Side-chain swaps in an antibody Fv directed at a bacterial DUF1653 protein

The starting design was an antibody Fv that took up no reliable position on its target, a bacterial DUF1653 domain-containing protein. All structures and effects described here are model predictions, untested by experiment.

Target sequence: MENRIFHPGDIVRHFKRERLTEGEKRTNRYLYQIVGPAVHSETREPLMVYQALYGDFGLYVRPYAMFCSEVDHKKYPDVKQKYRFEKV

Starting heavy and light chains: VH: EVQLVQSGAEVKKPGSSVKVSCKASGGTFNNKFTSWVRQAPGQGLEWMGVILITYGTANYAQKFQGRVTITADESTSTAYMELSSLRSEDTAVYYCARGDGDDDDDDGFLYWGQGTLVTVSS VL: NFMLTQPHSVSESPGKTVTISCTRSSGSFFDDDVQWYQQRPGSAPTTVIYDNSYRFSGVPDRFSGSIDSSSNSASLTISGLKTEDEADYYCQSLDIRTGHYVFGGGTKLTVL

Folding the sequences together gives this model.
């Protein structure tokens, strides 16, 4: 349960990091830092805000439930990671 | 597996409008994005717009802004594209397309409809 | 939006390997993923590669995708070419600044 609670500053890996080449794994590709939960001001939808630790260090947001969801292993049969984002 | 089935071919006069439907089946209930892509004879693929079904909002390519309206009916899993003020250069095959709806990154278009030929002729 | 540039056509013999390039005019493919679609004559497009290098269900492993960050380009590589591979191929990416999808101009692959 606490492994699935995300705090500001936590580092998480996206499941696509698992499929990177050895060279790419030496970068921060598909690593993100949690900014924190948010609420869409108009729709009241709960969201998660996170920042890429690679590229242009972009800020991303998505529905909180989708952020916490499991990998679709039918679409990604080689992926061993259970959740789309996991704490590092 | 998602299947996208579109409405049948249409012949239209210049200045009129066309509305093409795209019904999804067999997929997950999380149908968040549906795009429309057209292809004029002998030409490449051209993205027209997308609807974000959960929010009921659409984002349109600049070229079509003001002429295209994309809507959806969640209860029937159907998206619609309406193009107004038709001209002969709007003659094309119109495709609906979407991802699988459960990815946190954009996967583009994993599933495509069969296409709907719209012919605009006087 | 940025532009995606593909060669107009490529050709190669059965059994050989062909590579189709897709060059992005601004921004980086490292930040945005690329998809590849195949369109046989008279048919709707079908997905070959998504997220740079993942093969869609049912796509043979002789199809592969890659990114070259130094040249800001993506490549679709088809090895062991077969006559059924003769088709148009399109790259596509999302412009995150606008939320607009961008297609390359398409590449006609001829298998001689």
């Amino acid at each position: 349960m606490e492994n699935r609670i995300f705090h500001p500053g936590d580092i998480v890996r996206h499941f696509k990091r698992e499929r990177l080449t050895e060279g790419e794994k030496r970068t921060n590709r598909y690593l993100y830092q949690i900014v924190g939960p948010a609420v869409h001001s108009e729709t009241r939808e709960p969201l998660m805000v996170y920042q890429a630790l690679y590229g242009d260090f972009g800020l991303y947001v998505r529905p909180y439930a989708m952020f916490c969801s499991e990998v679709d292993h039918k679409k990604y049969p080689d992926v061993k990671q259970k959740y789309r984002f996991e704490k590092v | 597996e998602v299947q996208l089935v579109q409405s049948g071919a249409e012949v239209k006069k210049p200045g009129s409008s066309v509305k093409v439907s795209c019904k999804a089946s067999g997929g997950t209930f999380n149908n968040k994005f549906t795009s429309w892509v057209r292809q004029a004879p002998g030409q490449g693929l051209e993205w027209m717009g997308v609807i974000l079904i959960t929010y009921g909002t659409a984002n349109y390519a600049q070229k079509f802004q003001g002429r295209v309206t994309i809507t959806a009916d969640e209860s029937t899993s159907t998206a619609y594209m309406e193009l107004s003020s038709l001209r002969s250069e709007d003659t094309a095959v119109y495709y609906c397309a979407r991802g699988d709806g459960d990815d946190d990154d954009d996967d583009g278009f994993l599933y495509w409809g069969q296409g709907t030929l719209v012919t605009v002729s006087s | 939006n940025f532009m995606l540039t593909q060669p107009h056509s490529v050709s190669e013999s059965p059994g050989k390997t062909v590579t189709i390039s897709c060059t992005r005019s601004s921004g980086s493919f490292f930040d945005d993923d690329v998809q590849w679609y195949q369109q046989r004559p008279g048919s709707a497009p079908t997905t070959v590669i998504y997220d740079n290098s993942y093969r869609f269900s049912g796509v043979p492993d002789r199809f592969s995708g890659s990114i070259d960050s130094s040249s800001n380009s993506a490549s679709l590589t088809i090895s062991g070419l077969k006559t059924e591979d003769e088709a148009d191929y399109y790259c596509q990416s999302l412009d995150i600044r606008t939320g607009h999808y961008v297609f390359g101009g398409g590449t006609k692959l001829t298998v001689l």

Residues are numbered sequentially along each chain, and those labelled heavy or light belong to the binder. Each mutant was built on the running best, initially the starting design, and its swaps were carried forward only where stated.

The first mutant was heavy T54L + light Y50E, in CDR-H2 and the light framework. With the starting placement uncertain, neither original residue had assignable contacts. Predicted binding showed essentially no change. Neither new side chain engaged the target consistently, so probably neither offered an anchor.

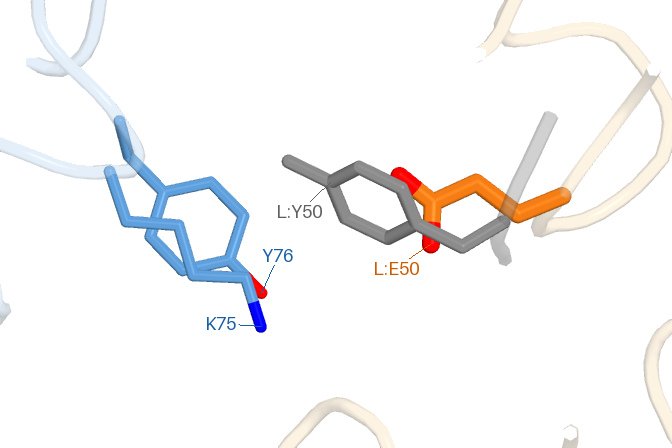
Light Y50E beside target Lys75 and Tyr76, with the old side chain in gray, the new one in orange and target residues in blue. In every panel, a dashed line is a polar contact in that particular model; the text goes by what most predictions agree on, which may be fewer bonds.

Heavy N31Y + light D31S altered CDR-H1 and CDR-L1, again at positions without known partners. The binder was predicted to be about as potent as the running best. The tyrosine lay against target Met66 and the serine grazed target Arg29, apparently too little to secure the complex.

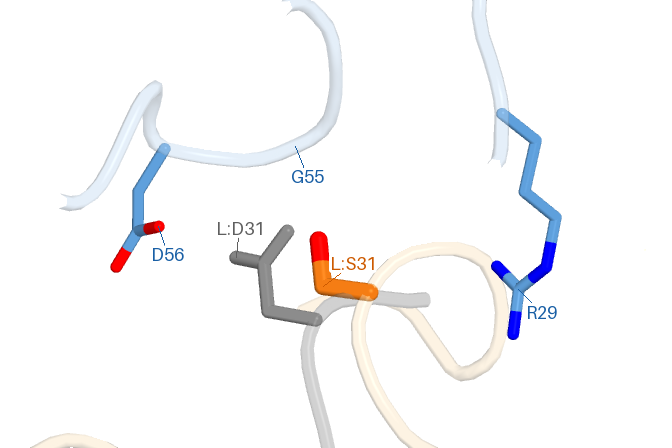
Light D31S with target Arg29, Gly55 and Asp56.

Heavy D104E + light I96E lengthened an acid in CDR-H3 and introduced another in CDR-L3. The modelled hold on the target was about the same. Heavy Glu104 formed a salt bridge with target Arg62, while light Glu96 found no steady partner. That ion pair may have been insufficient to fix an orientation.

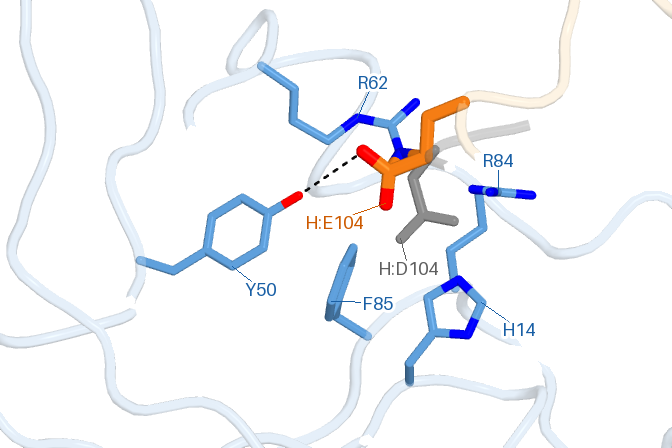
Heavy D104E with target His14, Tyr50, Arg62, Arg84 and Phe85.

Heavy D103W + light Y54F placed a large aromatic in the acidic stretch of CDR-H3 and removed a hydroxyl from CDR-L2. The computed change in binding was negligible. This mutant also lacked a settled placement, leaving no contacts to interpret.

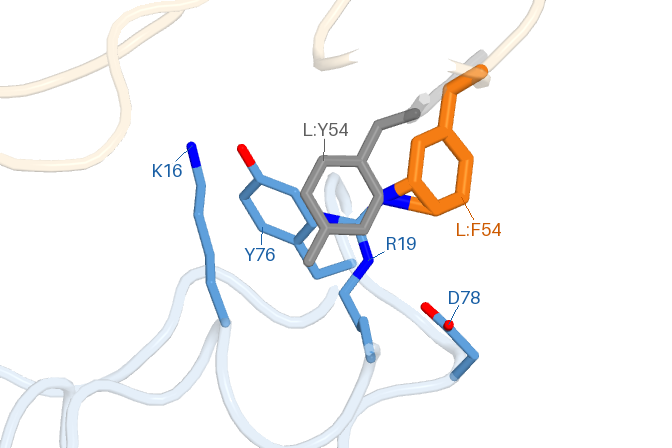
Light Y54F with target Lys16, Arg19, Tyr76 and Asp78.

Heavy D103Y + light D31S + light I96E combined a different CDR-H3 aromatic with two earlier swaps. It was predicted to bind more potently and became the running best, with all three swaps carried forward. In the now defined complex, heavy Tyr103 rested against target Tyr60, light Ser31 made hydrogen bonds to target Glu24, including one involving backbone, and light Glu96 paired with target Arg29. Serine plausibly suited the neighbourhood of a glutamate better than a like-charged aspartate did. Neither light swap had helped in its earlier pairing, so the gain may have required the tyrosine or the combination.

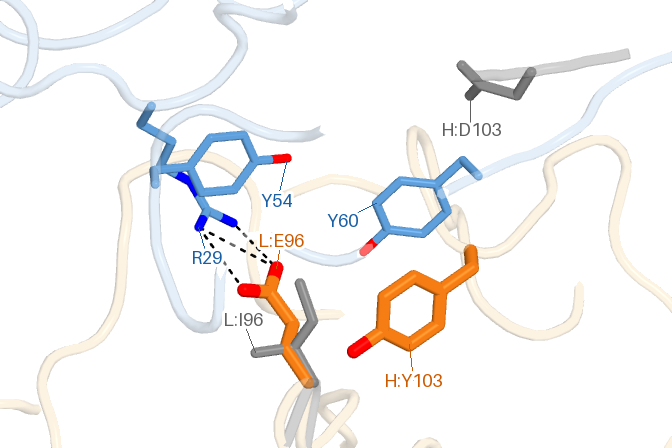
Heavy D103Y and light I96E with target Arg29, Tyr54 and Tyr60, the old binder superposed on the new pose.

Heavy D102Y + light E96D changed two acids that formed salt bridges, with target Arg62 and Arg29 respectively. The predicted hold was essentially unchanged. The tyrosine lay against target Arg62 and Met66, and the shorter light-chain acid still reached Arg29. New packing may have offset the lost ion pair.

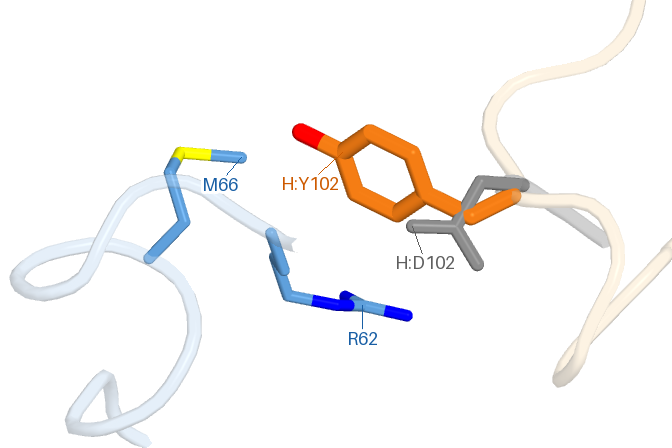
Heavy D102Y with target Arg62 and Met66.

Heavy D105L + heavy D106N neutralized adjacent CDR-H3 acids. Both had made backbone hydrogen bonds to target Lys16, and Asp105 had also contacted target His14 and paired with target Arg84. No appreciable change in binding was predicted. Leucine kept the backbone bond and sat against target His14 and Tyr30, whereas asparagine made only glancing contacts. Heavy Asp104 lost its bridge to target Arg62, and heavy Asp107 its packing against target Lys75. Nonpolar contact perhaps compensated, and the loop evidently did not need every charge.

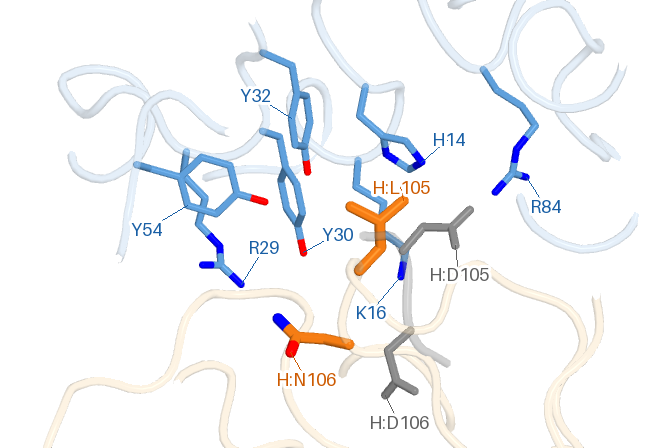
Heavy D105L and D106N with target His14, Lys16, Arg29, Tyr30, Tyr32, Tyr54 and Arg84.

Heavy D100Y + light S31L replaced a CDR-H3 aspartate that brushed target Lys75 and the serine bonded to target Glu24. The mutant was predicted to be less potent than the running best, and its placement became uncertain. Leucine cannot form a side-chain hydrogen bond, and tyrosine removed a negative charge near a lysine; either could have been responsible.

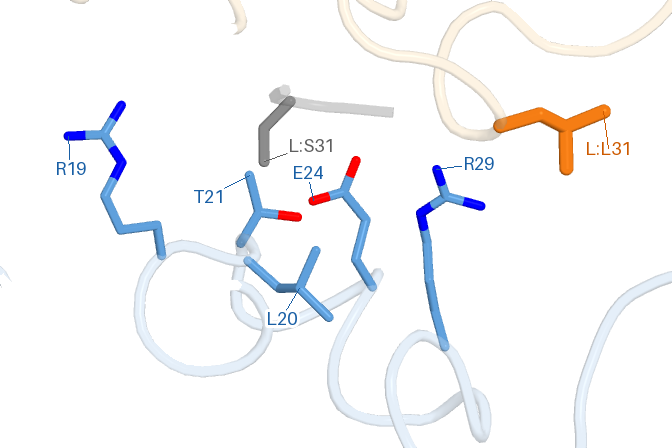
Light S31L superposed on the earlier design's pose, with target Arg19, Leu20, Thr21, Glu24 and Arg29.

Heavy Y55F + heavy D105W + light Y54Q involved three loops. Heavy Tyr55 in CDR-H2 had touched target His40 and hydrogen-bonded to Glu45, and heavy Asp105 had engaged target His14, Lys16 and Arg84. Light Tyr54 had nestled among target Arg19, Tyr76, Pro77 and Asp78, hydrogen-bonding to the first and last. The modelled hold loosened, and no dependable arrangement remained. Losing the tyrosines' pairing of ring and hydroxyl, or crowding by tryptophan, could explain this.

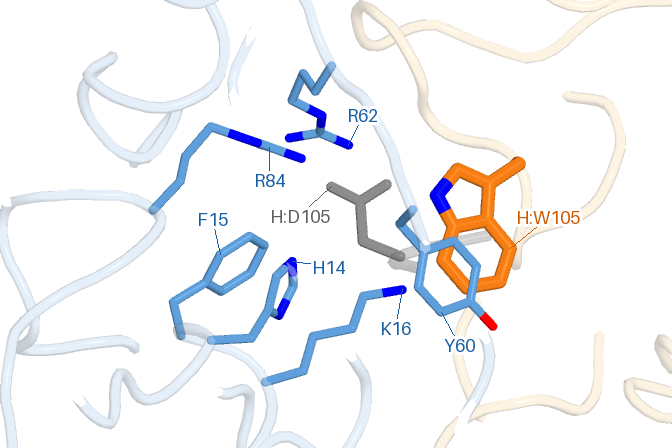
Heavy D105W superposed on the earlier design's pose, with target His14, Phe15, Lys16, Tyr60, Arg62 and Arg84.

Heavy T54L + heavy D105L + light F30L put leucine in place of a threonine with no steady partner, the aspartate bridged to target Arg84, and a CDR-L1 phenylalanine lying against target Glu24 and Arg29. Predicted binding stayed about level, although the binder shifted. Heavy Leu54 met target Met66, light Leu30 retained target Glu24, and heavy Leu105 had no lasting contact. New salt bridges joined heavy Asp102 to target Arg84 and light Asp33 to target Lys16, possibly balancing interactions lost by heavy Asp106, heavy Asp107 and light Glu96.

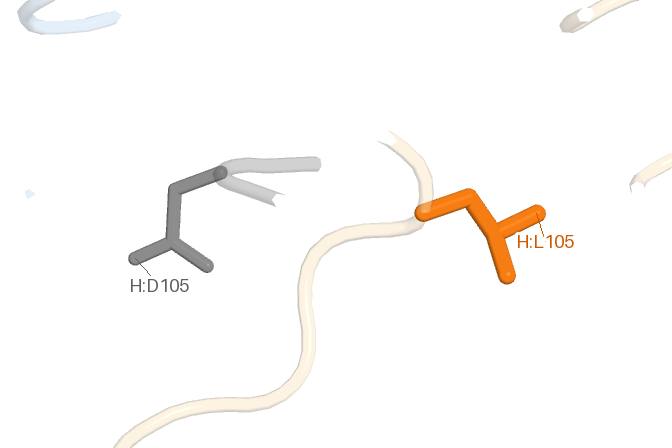
Heavy D105L, the old binder superposed on the new pose, with no target residue near enough to draw.

Heavy Y55T + heavy D105E + light Y54T shrank the tyrosines that bonded to target Glu45 and to target Arg19 and Asp78, and extended the acid paired with target Arg84. The expected potency fell, and the binder could no longer be placed reliably. Threonine keeps a hydroxyl but lacks the reach and flat surface of tyrosine. Since heavy position 105 had twice tolerated leucine, the tyrosines were the likelier cause, though a penalty from glutamate was not excluded.

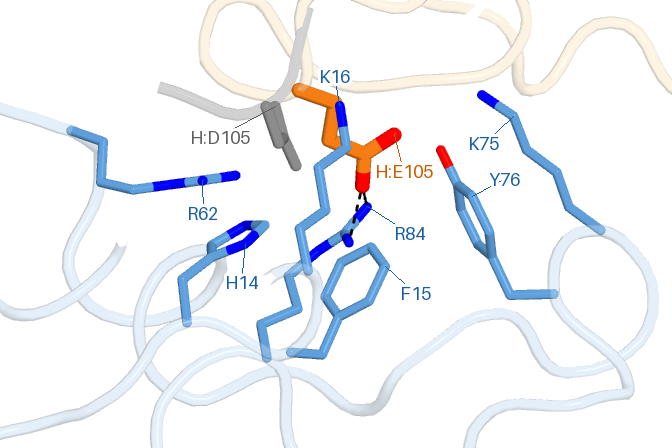
Heavy D105E with target His14, Phe15, Lys16, Arg62, Lys75, Tyr76 and Arg84.

Light D32T + light D33Y + light R97K changed two CDR-L1 aspartates bridged to target Arg29 and a CDR-L3 arginine that skimmed target Asp56. Light Asp32 had also packed and hydrogen-bonded with target Tyr30. The predicted hold weakened, leaving no well-defined complex. Removal of the acids around target Arg29 seemed a likelier reason than the conservative lysine swap.

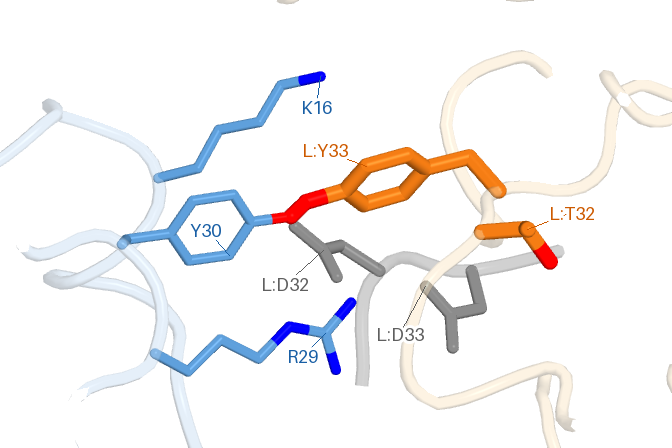
Light D33Y and D32T with target Lys16, Arg29 and Tyr30.

Heavy N30S + heavy D102Y replaced a CDR-H1 asparagine without a steady partner and an aspartate bridged to target Arg62. Predicted binding increased, and both swaps entered the running best. Neither new residue touched the target consistently, so the contacts did not explain the gain. Heavy D102Y had been neutral alongside light E96D, and neither swap was examined alone.

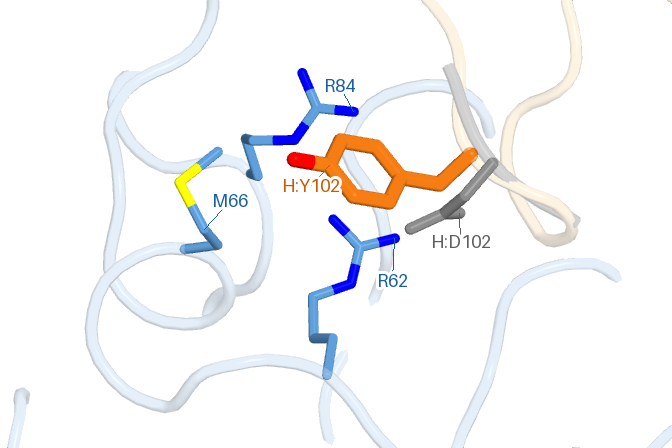
Heavy D102Y with target Arg62, Met66 and Arg84.

Light D32K + light R97F reversed the charge facing target Arg29 and Tyr30 and replaced the arginine at the edge of target Asp56. The binder was predicted to be less potent than the running best. Lysine only grazed target Arg29 and Tyr60, while phenylalanine lay against Asp56. Light Asp33 gained a bridge to target Lys16, among other new contacts, but light Glu96 lost its bridge to Arg29, and heavy Asp106 and Asp107 also lost interactions. Repulsion between the new lysine and target Arg29 would fit this result and the earlier decline with light Thr32.

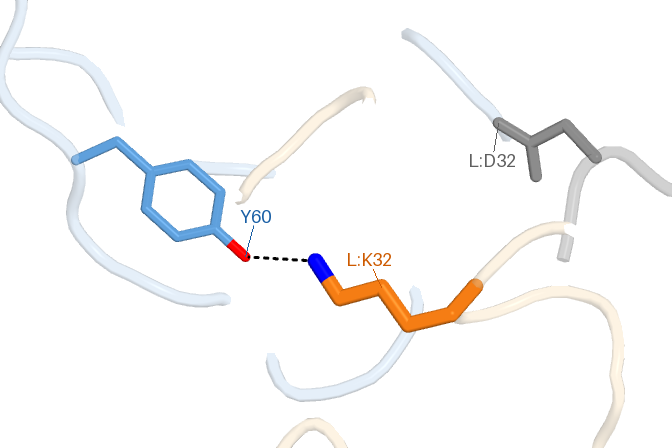
Light D32K with target Tyr60, the old binder superposed on the new pose.

Heavy D104E + heavy D107S altered two CDR-H3 acids. Heavy Asp104 had touched target Tyr32, hydrogen-bonded to target Tyr50 and paired with target Arg62, while heavy Asp107 had paired with target Lys75. The modelled hold tightened greatly, and this mutant became the running best. Glutamate kept the aspartate's interactions and extended its packing to target His14, Tyr30 and Tyr50, and serine hydrogen-bonded to target Lys75 and Tyr76. The extra methylene probably filled the aromatic site better, while serine may have eased repulsion within the acidic loop. Their contributions could not be separated. Heavy D104E had not helped in the starting background, so any benefit apparently depended on other swaps.

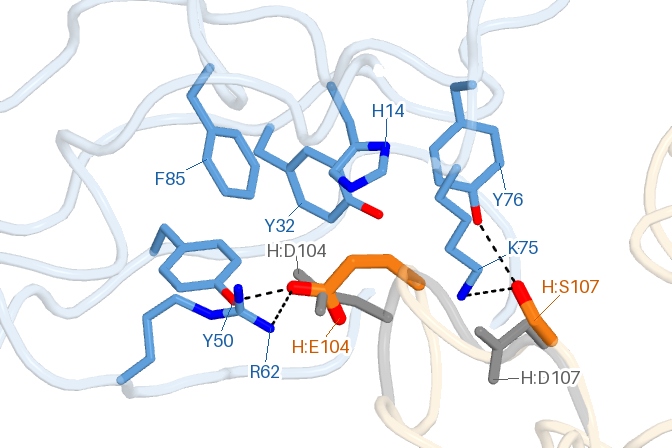
Heavy D104E and D107S with target His14, Tyr32, Tyr50, Arg62, Lys75, Tyr76 and Phe85.

Heavy N31Y + heavy Y55W + heavy L110D changed an asparagine with no consistent contact, the tyrosine bonded to target Glu45, and a CDR-H3 leucine just reaching target Lys75. Predicted binding decreased sharply. Yet the new tyrosine met target Pro63 and Met66, tryptophan contacted target His40 and Leu47 while bonding to Glu45, and aspartate paired with Lys75. Elsewhere, heavy Asp105 gained a backbone bond to target Tyr76, but heavy Asp100 and Ser107 lost their bonds to Lys75, and heavy Asp106 its bond to target Lys16. The new acid may have competed for the lysine, or the added bulk may have displaced CDR-H3.

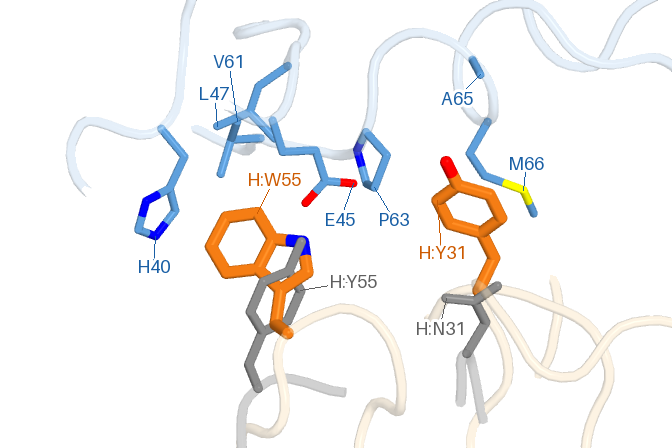
Heavy Y55W and N31Y with target His40, Glu45, Leu47, Val61, Pro63, Ala65 and Met66.

Heavy Y55W + heavy G101Q replaced the same tyrosine and a CDR-H3 glycine with no steady contact. The expected potency was lower than that of the running best. Tryptophan touched target His40 and Leu47 without bonding to Glu45, and glutamine bonded to target Arg62 and lay against Met66. Heavy Tyr102 and Asp105 gained contacts, but heavy Glu104 lost its packing with target Tyr30. Both mutants with heavy Trp55 declined, with or without the Glu45 bond, which suggested a cost of bulk, although losing glycine's flexibility could also have mattered.

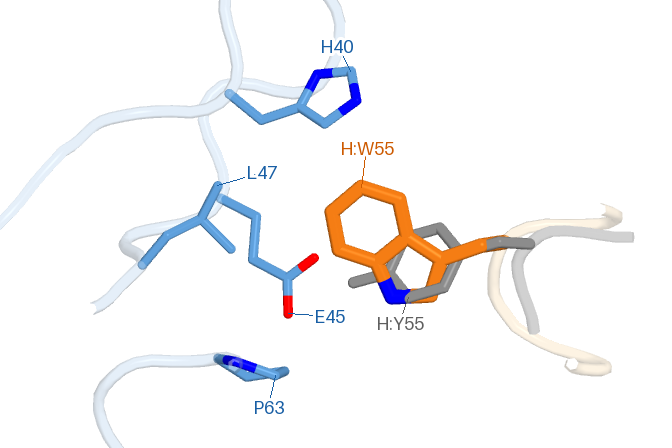
Heavy Y55W with target His40, Glu45, Leu47 and Pro63.

The best design overall carried heavy N30S + D102Y + D103Y + D104E + D107S and light D31S + I96E. It was predicted to bind far better than the starting design, with moderate confidence in the modelled interface.

Final heavy and light chains: VH: EVQLVQSGAEVKKPGSSVKVSCKASGGTFSNKFTSWVRQAPGQGLEWMGVILITYGTANYAQKFQGRVTITADESTSTAYMELSSLRSEDTAVYYCARGDGYYEDDSGFLYWGQGTLVTVSS VL: NFMLTQPHSVSESPGKTVTISCTRSSGSFFSDDVQWYQQRPGSAPTTVIYDNSYRFSGVPDRFSGSIDSSSNSASLTISGLKTEDEADYYCQSLDERTGHYVFGGGTKLTVL

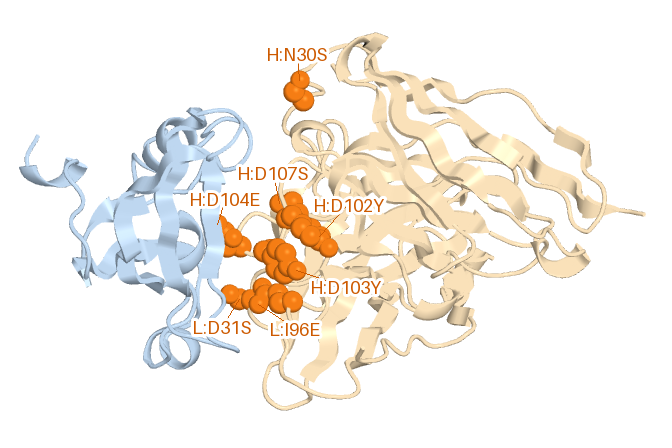
The whole final complex, with the target in pale blue, the binder in pale orange and side chains that differ from the start as orange spheres.

Taken together, the predictions favored acids facing the target's basic residues, supported by tyrosines and small hydrogen-bonding side chains. In the heavy chain, this meant glutamate at 104 reaching target Arg62 amid His14, Tyr30, Tyr32 and Tyr50, tyrosine at 103 against target Tyr60, and serine at 107 bonding to target Lys75 and Tyr76. Heavy Asp100 paired with target Lys75, Asp105 with target Arg62 and Arg84, and Asp106 made a backbone bond to target Lys16, although the latter two charges had been dispensable in an earlier background. Heavy Tyr55 supplied a hydrogen bond to target Glu45.

In the light chain, the predictions favored Phe30, Asp32, Asp33 and Glu96 around target Arg29 and Tyr30, and a serine at 31 for target Glu24. Light Tyr50, Asp51, Ser53 and Tyr54 covered target Lys16, Arg19 and the loop from Lys75 to Asp78. With the caveat that swaps always came in groups, the predictions disfavored removing or reversing the charges at light 32 and 33, leucine at light 31, replacing the tyrosines at light 54 and heavy 55, and adding contacts at the expense of those already made by CDR-H3.